Target, a bacterial Fido domain-containing protein: MTEPRWLTAEEIKVAHERQLVRFGGPPGLRDENALESALGRSVNRWRYEDGDLASLAAAYAFGLARNDAFIDGNKRIAFVAMTLFLRLNNIAFLPDQAEATRMILGLAASEIDEDGLTRWIRDNWPAA

Starting nanobody, numbered sequentially along its chain: QWQLVESGGGLVQAGGSLRLSCTASGFTFRLHHMGWYRQTAGNEREWVAFILDDGSAFYADSVKGRFTISRDNAKNTVYLQMNSLKPEDTAVYYCATTPALNLFQEMYWGQGTPVTVSS

A model of the two together, with the target as the first chain:
Amino acid sequence: MTEPRWLTAEEIKVAHERQLVRFGGPPGLRDENALESALGRSVNRWRYEDGDLASLAAAYAFGLARNDAFIDGNKRIAFVAMTLFLRLNNIAFLPDQAEATRMILGLAASEIDEDGLTRWIRDNWPAA
Amino acid sequence: QWQLVESGGGLVQAGGSLRLSCTASGFTFRLHHMGWYRQTAGNEREWVAFILDDGSAFYADSVKGRFTISRDNAKNTVYLQMNSLKPEDTAVYYCATTPALNLFQEMYWGQGTPVTVSS
């Protein structure tokens, strides 16, 4: 598999700021190391665990939803990062909004694990 | 059917105080984050303060120490206490709301209440 186009911390910070403008919430990055760790999860999976694009996207969502790197908007940026990563790698992932909300809230509450999110992404993969 | 109704704006001398109120209806208030934004003519709305559903409050640097946001869940009301007002605080102040558990609901805005601070 060709190396994916990765998200950078700067791209995530810009996306997070734009989400706050649209959807509200206080600004601020609580923990830069938590952000870097969340972003590194996908790269490490690709390098050491033979991940597909769905599993790499899920790793972004898991890291951002659970590491709590921002003051607010961690769940929303988790979803945005997952979908942005897929889009930058030529996958138009457009899930049902109610299902996406349930999955991300469940992920953040530890009710849905990373493998469960990965399966959901695969089950909702766009048609060719 | 969501409604946000701001009140308490007006004309005040520099150094004075105002208390803005915003009363909400049509949604479960205690499950929402509430905020105050302000806008001058020809500019984008500027964030002023935000209060989470759990009561945690956050402020823009330009108002920190002078403004206090609070909420009363029993009255479905959020307040902005504005002290030590400056002419640069002159703006239309908007109440805003978003669900605390939310991926896709954009902020909902009130109609605004004008505040003028004279020098």
């Amino acid at each position: 598999m060709t190396e994916p186009r990765w998200l950078t911390a700067e791209e995530i910070k810009v996306a997070h700021e734009r989400q706050l403008v649209r959807f509200g919430g206080p600004p601020g990055l609580r923990d830069e190391n938590a952000l870097e760790s969340a972003l590194g999860r996908s790269v490490n999976r690709w390098r050491y665990e033979d991940g597909d694009l769905a599993s790499l996207a899920a790793a972004y969502a898991f890291g951002l939803a659970r590491n709590d790197a921002f003051i607010d908007g961690n769940k929303r940026i988790a979803f945005v990062a997952m979908t942005l990563f897929l889009r930058l790698n030529n996958i138009a992932f457009l899930p049902d909004q109610a299902e996406a909300t349930r999955m991300i809230l469940g992920l953040a509450a530890s009710e849905i694990d990373e493998d469960g999110l990965t399966r959901w992404i695969r089950d909702n993969w766009p048609a060719a | 059917q969501w409604q946000l109704v701001e009140s308490g704006g007006g004309l005040v001398q520099a150094g004075g105080s105002l208390r803005l109120s915003c009363t909400a209806s049509g949604f479960t208030f205690r499950l929402h984050h509430m905020g105050w934004y302000r806008q001058t003519a020809g500019n984008e709305r500027e964030w002023v303060a935000f209060i989470l559903d759990d009561g945690s409050a956050f402020y823009a640097d330009s108002v920190k120490g002078r403004f206090t946001i609070s909420r009363d869940n029993a009255k479905n009301t959020v307040y902005l206490q504005m002290n030590s007002l400056k002419p640069e605080d002159t703006a239309v102040y908007y109440c805003a709301t978003t669900p605390a558990l939310n991926l896709f609901q954009e902020m909902y805005w009130g109609q605004g209440t004008p505040v003028t601070v004279s020098s």

Nothing here is measured in an assay; every structure and effect on binding is a model's prediction.

## Candidate 1

Q: True or false: compared with the starting nanobody, N102Y+F104L changes predicted binding very little.

A: False; predicted binding deteriorates. In the binder's CDR3, the Asn102 backbone hydrogen-bonds to target Arg76, and Phe104 rests against target Phe79, Gln97 and Ala100. The variant cannot be placed reliably, and neither swap can be blamed alone. The start remains the template, meaning the best design so far.

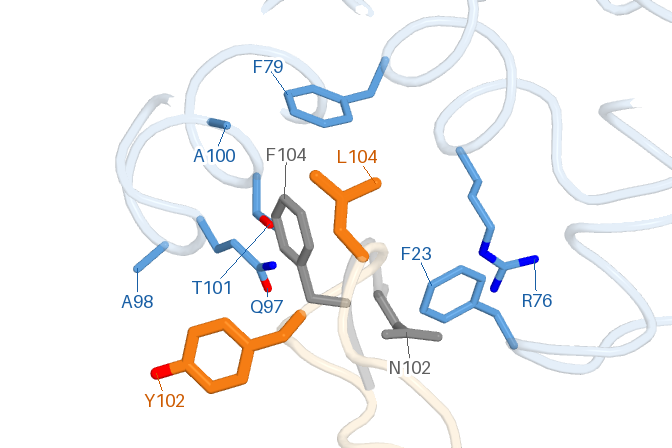
N102Y+F104L, with old side chains gray, new ones orange and target residues, including Arg76 and Phe79, blue. Here and below, any dashes link polar atoms that lie close in one sampled model; only those that persist from model to model count as bonds in the text.

## Candidate 2

Q: Could Q105Y cost the binder some of its grip on the target?

A: Yes, the modelled grip loosens. Gln105 in CDR3 only grazes target Phe23, and the tyrosine's placement is uncertain, so the contacts do not explain the loss.

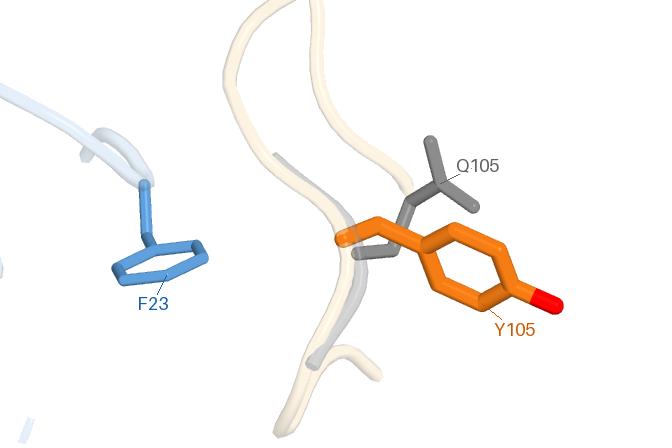
Q105Y beside target Phe23.

## Candidate 3

Q: Is F50T+F58M likely to be harmful to binding?

A: Yes, it is predicted to be harmful. In CDR2, Phe50 covers the target's Gly24, Gly25 and Pro26, while Phe58 meets target Pro26 and Ile71. Removing both rings may leave these loops poorly covered, though no dependable structure confirms this.

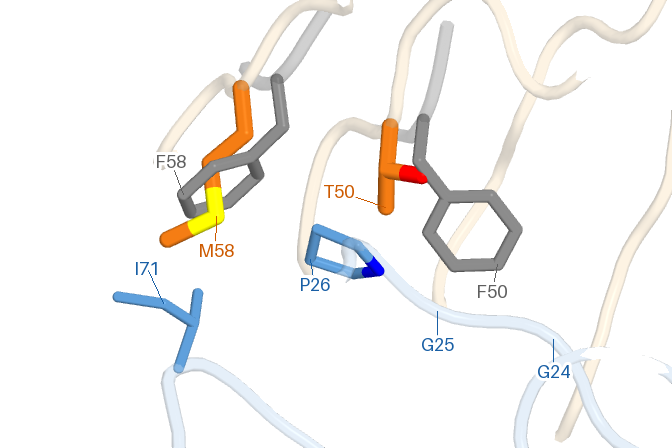
F50T+F58M with target Gly24, Gly25, Pro26 and Ile71.

## Candidate 4

Q: True or false: compared with the template, F104T changes predicted binding very little.

A: False; predicted binding deteriorates. The new arrangement is uncertain, but small, polar threonine probably cannot replace the binder's ring against the helical surface at target Phe79, Gln97 and Ala100.

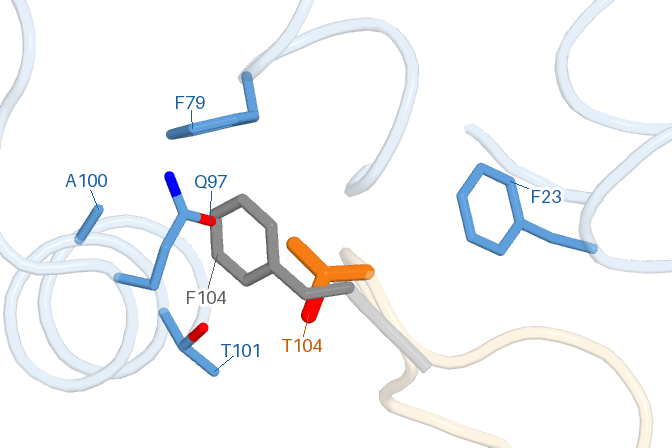
F104T with target Phe79, Gln97 and Ala100.

## Candidate 5

Q: Could F104W cost the binder some grip?

A: Yes, the computed grip loosens, and no reliable pose emerges. Tryptophan keeps this CDR3 position aromatic but adds bulk, suggesting that the patch around target Phe79 selects for shape as well as hydrophobicity.

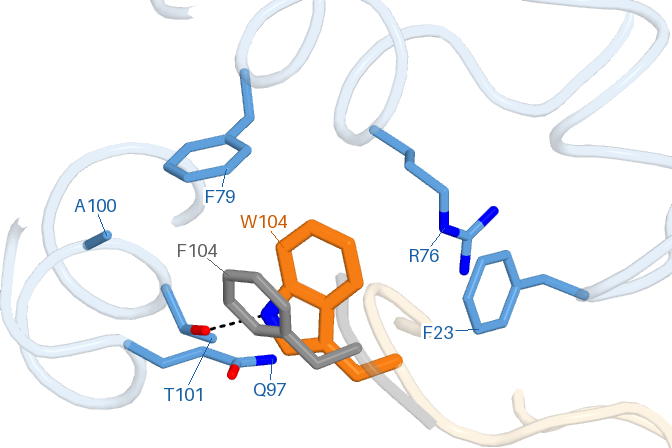
F104W with target Arg76, Phe79 and Ala100.

## Candidate 6

Q: Is T98R likely to harm binding?

A: No, it is predicted to be beneficial. Arginine keeps this CDR3 position's hydrogen bond to the target's Phe23 backbone and adds a salt bridge to target Asp72. Binder Tyr37 also gains a hydrogen bond to the target's Gly25 backbone. These gains apparently outweigh the nearby positive charge of target Arg76 and two lost contacts: binder Phe50 with target Gly24, and binder Met107's backbone bond to target Arg22. T98R enters the template.

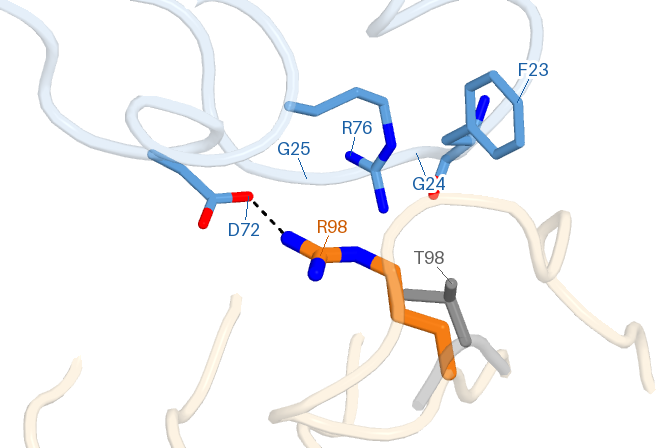
T98R with target Phe23, Asp72 and Arg76.

## Candidate 7

Q: True or false: F104S changes the template's predicted binding very little.

A: False; predicted binding deteriorates sharply. No trustworthy pose is available, but tiny, polar serine presumably gives up most of the binder's packing against target Phe79, Gln97 and Ala100.

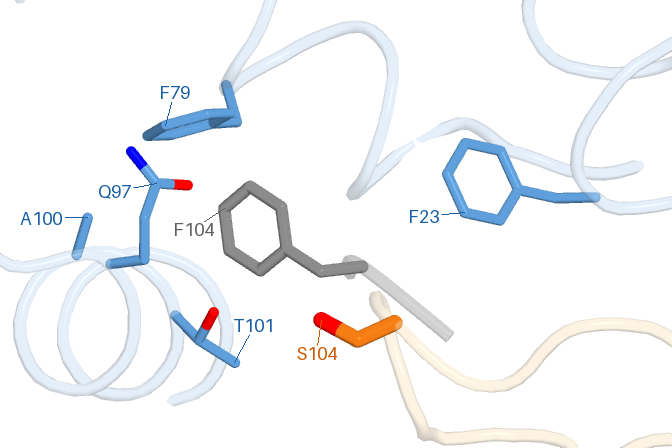
F104S with target Phe79, Gln97 and Ala100.

## Candidate 8

Q: Could F50Y cost the binder some of its hold?

A: Yes, the modelled hold loosens. Binder Phe50 lies against target Gly25 and Pro26. Tyrosine's position is unresolved, but its added hydroxyl may crowd this loop.

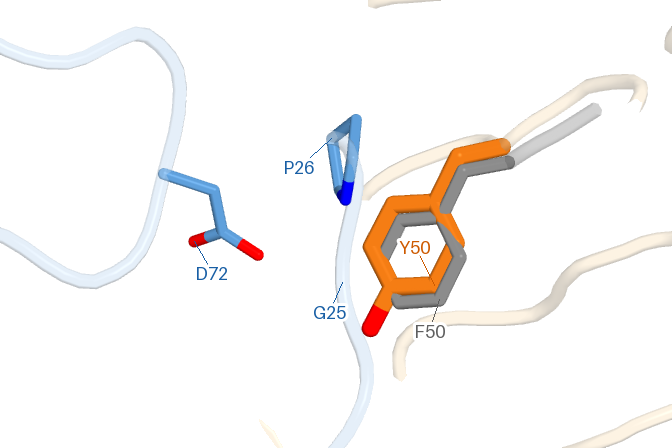
F50Y with target Gly25, Pro26 and Asp72.

## Candidate 9

Q: Is R98F likely to be harmful to binding?

A: Yes, harm is expected. Binder Arg98 bonds to the target's Phe23 backbone and pairs with its Asp72. A phenyl ring can do neither, which plausibly explains the loss, although the variant's pose is uncertain.

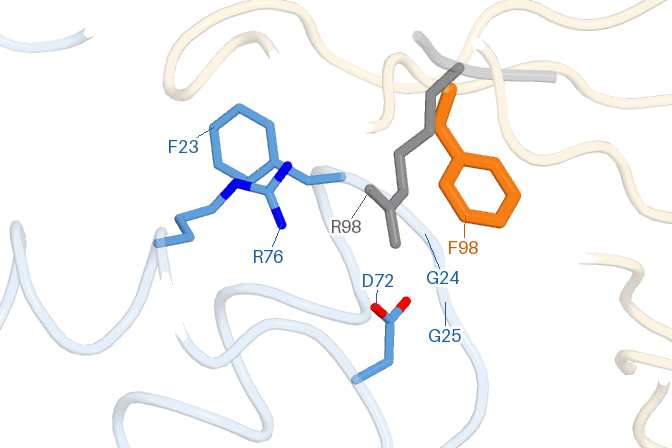
R98F with target Phe23, Asp72 and Arg76.

## Candidate 10

Q: True or false: relative to the template, F58L changes computed binding very little.

A: False; computed binding deteriorates. Leucine cannot be placed with confidence, but its branched shape probably covers target Pro26 and Ile71 less well than the flat CDR2 ring. Aromatic faces often pack favorably against proline.

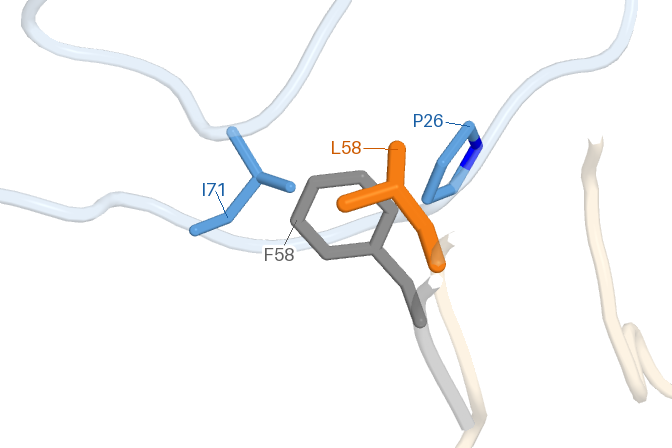
F58L with target Pro26 and Ile71.

## Candidate 11

Q: Could F50Y+L101P cost the binder some grip?

A: Yes, the predicted grip loosens. Like their predecessors, binder Tyr50 touches target Gly25 and Pro26, and CDR3's Pro101 touches target Leu105, so the contacts offer no explanation. F50Y is unfavorable alone, leaving proline's contribution unclear.

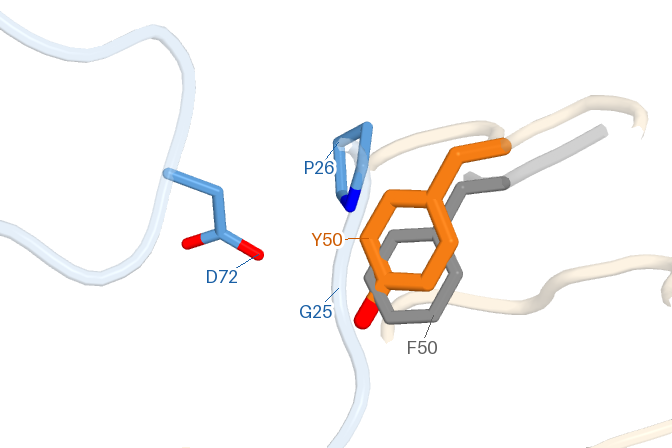
F50Y beside target Gly25, Pro26 and Asp72.

## Candidate 12

Q: Is H32N+F58Y likely to harm binding?

A: No, it is predicted to be neutral. Neither histidine nor asparagine at CDR1 position 32 steadily touches the target, and binder Tyr58 preserves the ring's contacts with target Pro26 and Ile71. The template is unchanged.

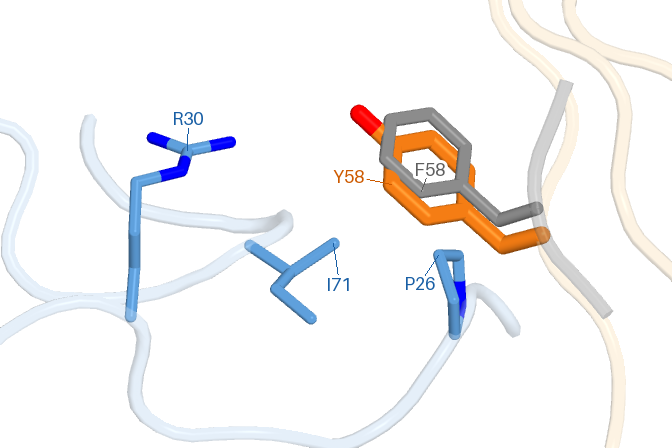
F58Y with target Pro26, Arg30 and Ile71.

## Candidate 13

Q: True or false: compared with the template, M107K changes predicted binding very little.

A: False; predicted binding improves. Met107 in CDR3 leans on target Phe23 and Gly24. Lysine keeps the Phe23 contact, hydrogen-bonds to the target's Val21 backbone and restores the backbone bond with target Arg22. Its positive tip may suit the exposed carbonyls at this helix end. Binder Arg98 shifts its hydrogen bond from target Phe23 to Gly24, which binder Phe50 touches again. M107K is carried forward.

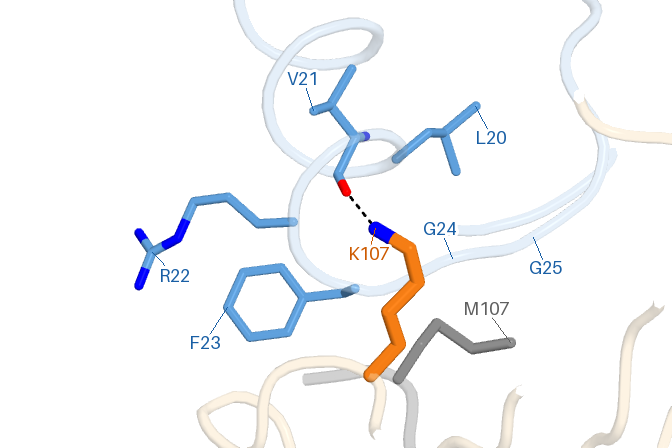
M107K with target Val21, Arg22, Phe23 and Gly24.

## Candidate 14

Q: Could N102D cost the binder some grip?

A: No, the modelled grip stays about as before. Both residues bond to target Arg76 through the CDR3 backbone, which may be why the added charge matters little. The template keeps Asn102.

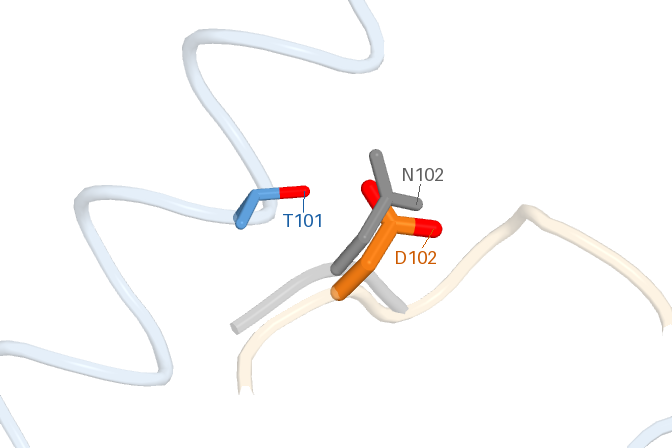
N102D beside target Thr101.

## Candidate 15

Q: Is F50S+F58Y likely to be harmful to binding?

A: No, a benefit is predicted. Binder Ser50 gives up target Gly24 and Gly25 but keeps Pro26, while binder Tyr58 retains target Pro26 and Ile71. Binder Leu52 gains contact with target Pro26, and binder Arg98 recovers its bond to the target's Phe23 backbone. Since F58Y appears neutral alongside H32N, serine may be responsible, perhaps by letting its neighbors settle. Both swaps join the template.

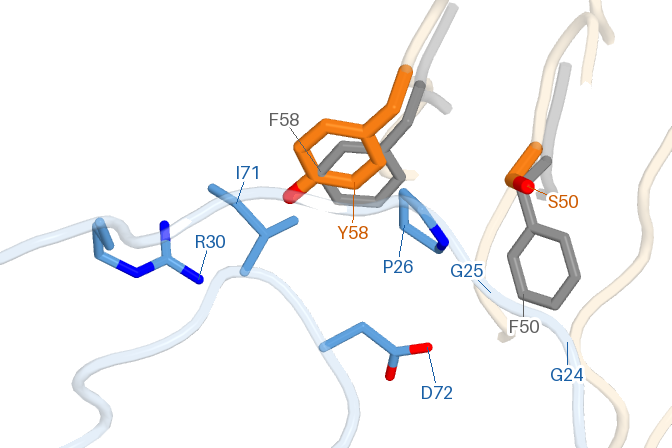
F50S+F58Y with target Gly24, Gly25, Pro26 and Ile71.

## Candidate 16

Q: True or false: F104H+Q105I changes the template's predicted binding very little.

A: False; predicted binding deteriorates greatly, with no reliable pose. Binder Gln105 merely brushes target Phe23, so the more polar histidine replacing binder Phe104 against target Phe79 is the natural suspect. However, Q105Y also fares poorly, so either swap could contribute.

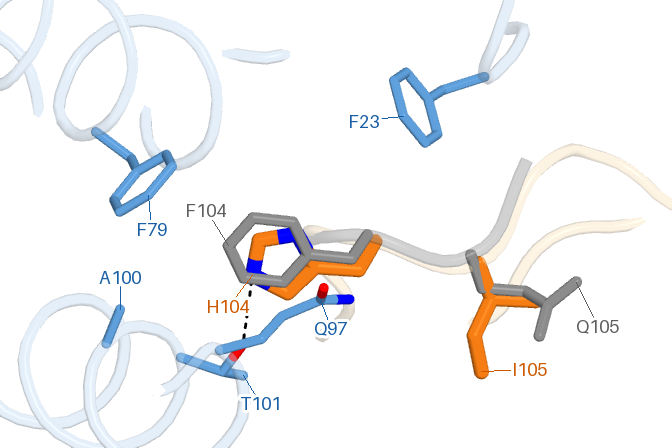
F104H+Q105I with target Phe23, Phe79 and Ala100.

## Candidate 17

Q: Could L52F+N102D cost the binder some grip?

A: No, the computed grip tightens. In CDR2, Phe52 keeps leucine's contact with target Pro26 and also reaches target Asp72. Binder Asp102 retains the backbone bond to target Arg76, while binder Arg98 loses its bond to target Gly24. N102D alone is neutral on an earlier template, so the larger ring probably supplies the gain. Both swaps are kept.

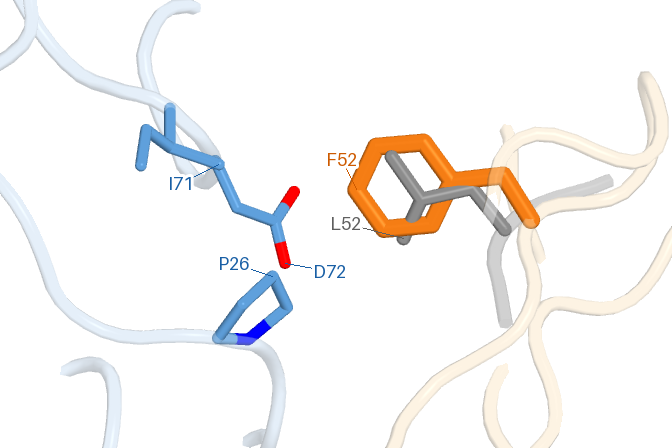
L52F with target Pro26, Ile71 and Asp72.

## Candidate 18

Q: Is Y58F likely to harm binding?

A: No, it is expected to be neutral. Either CDR2 ring sits against target Pro26 and Ile71, suggesting that the hydroxyl adds little. The template keeps Tyr58.

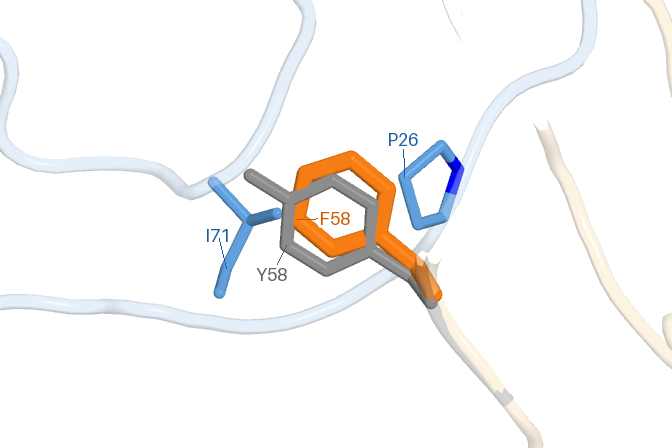
Y58F with target Pro26 and Ile71.

## What the target wants

The best design overall: QWQLVESGGGLVQAGGSLRLSCTASGFTFRLHHMGWYRQTAGNEREWVASIFDDGSAYYADSVKGRFTISRDNAKNTVYLQMNSLKPEDTAVYYCATRPALDLFQEKYWGQGTPVTVSS

It carries F50S+L52F+F58Y+T98R+N102D+M107K and is predicted to bind far better than the start, with a confidently modelled interface.

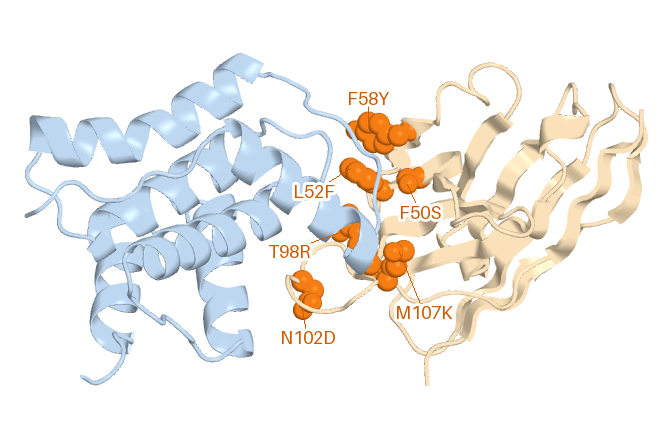
The final complex, with the target pale blue, the binder pale orange and side chains that differ from the start as orange spheres.

Against the target's helices, the predictions favor hydrophobic CDR3 residues: Leu101, Leu103 and Phe104. Binder Leu103, never varied, nestles among target Lys75, Arg76, Phe79, Thr101 and Ile104. They also favor charged binder residues with polar partners: Arg98 for target Asp72, Lys107 for the target's Val21 backbone, and the unvaried Glu106 for target Arg22. Binder position 102 accepts asparagine or aspartate.

Around target Pro26, the favored binder combination is aromatic rings at 52 and 58 with a small serine at 50, supported by framework Tyr37 and Trp47.

In the binder, the predictions argue against replacing Phe104, even with tryptophan, and against tyrosine at 50 or 105, phenylalanine at 98, or losing the ring at 58.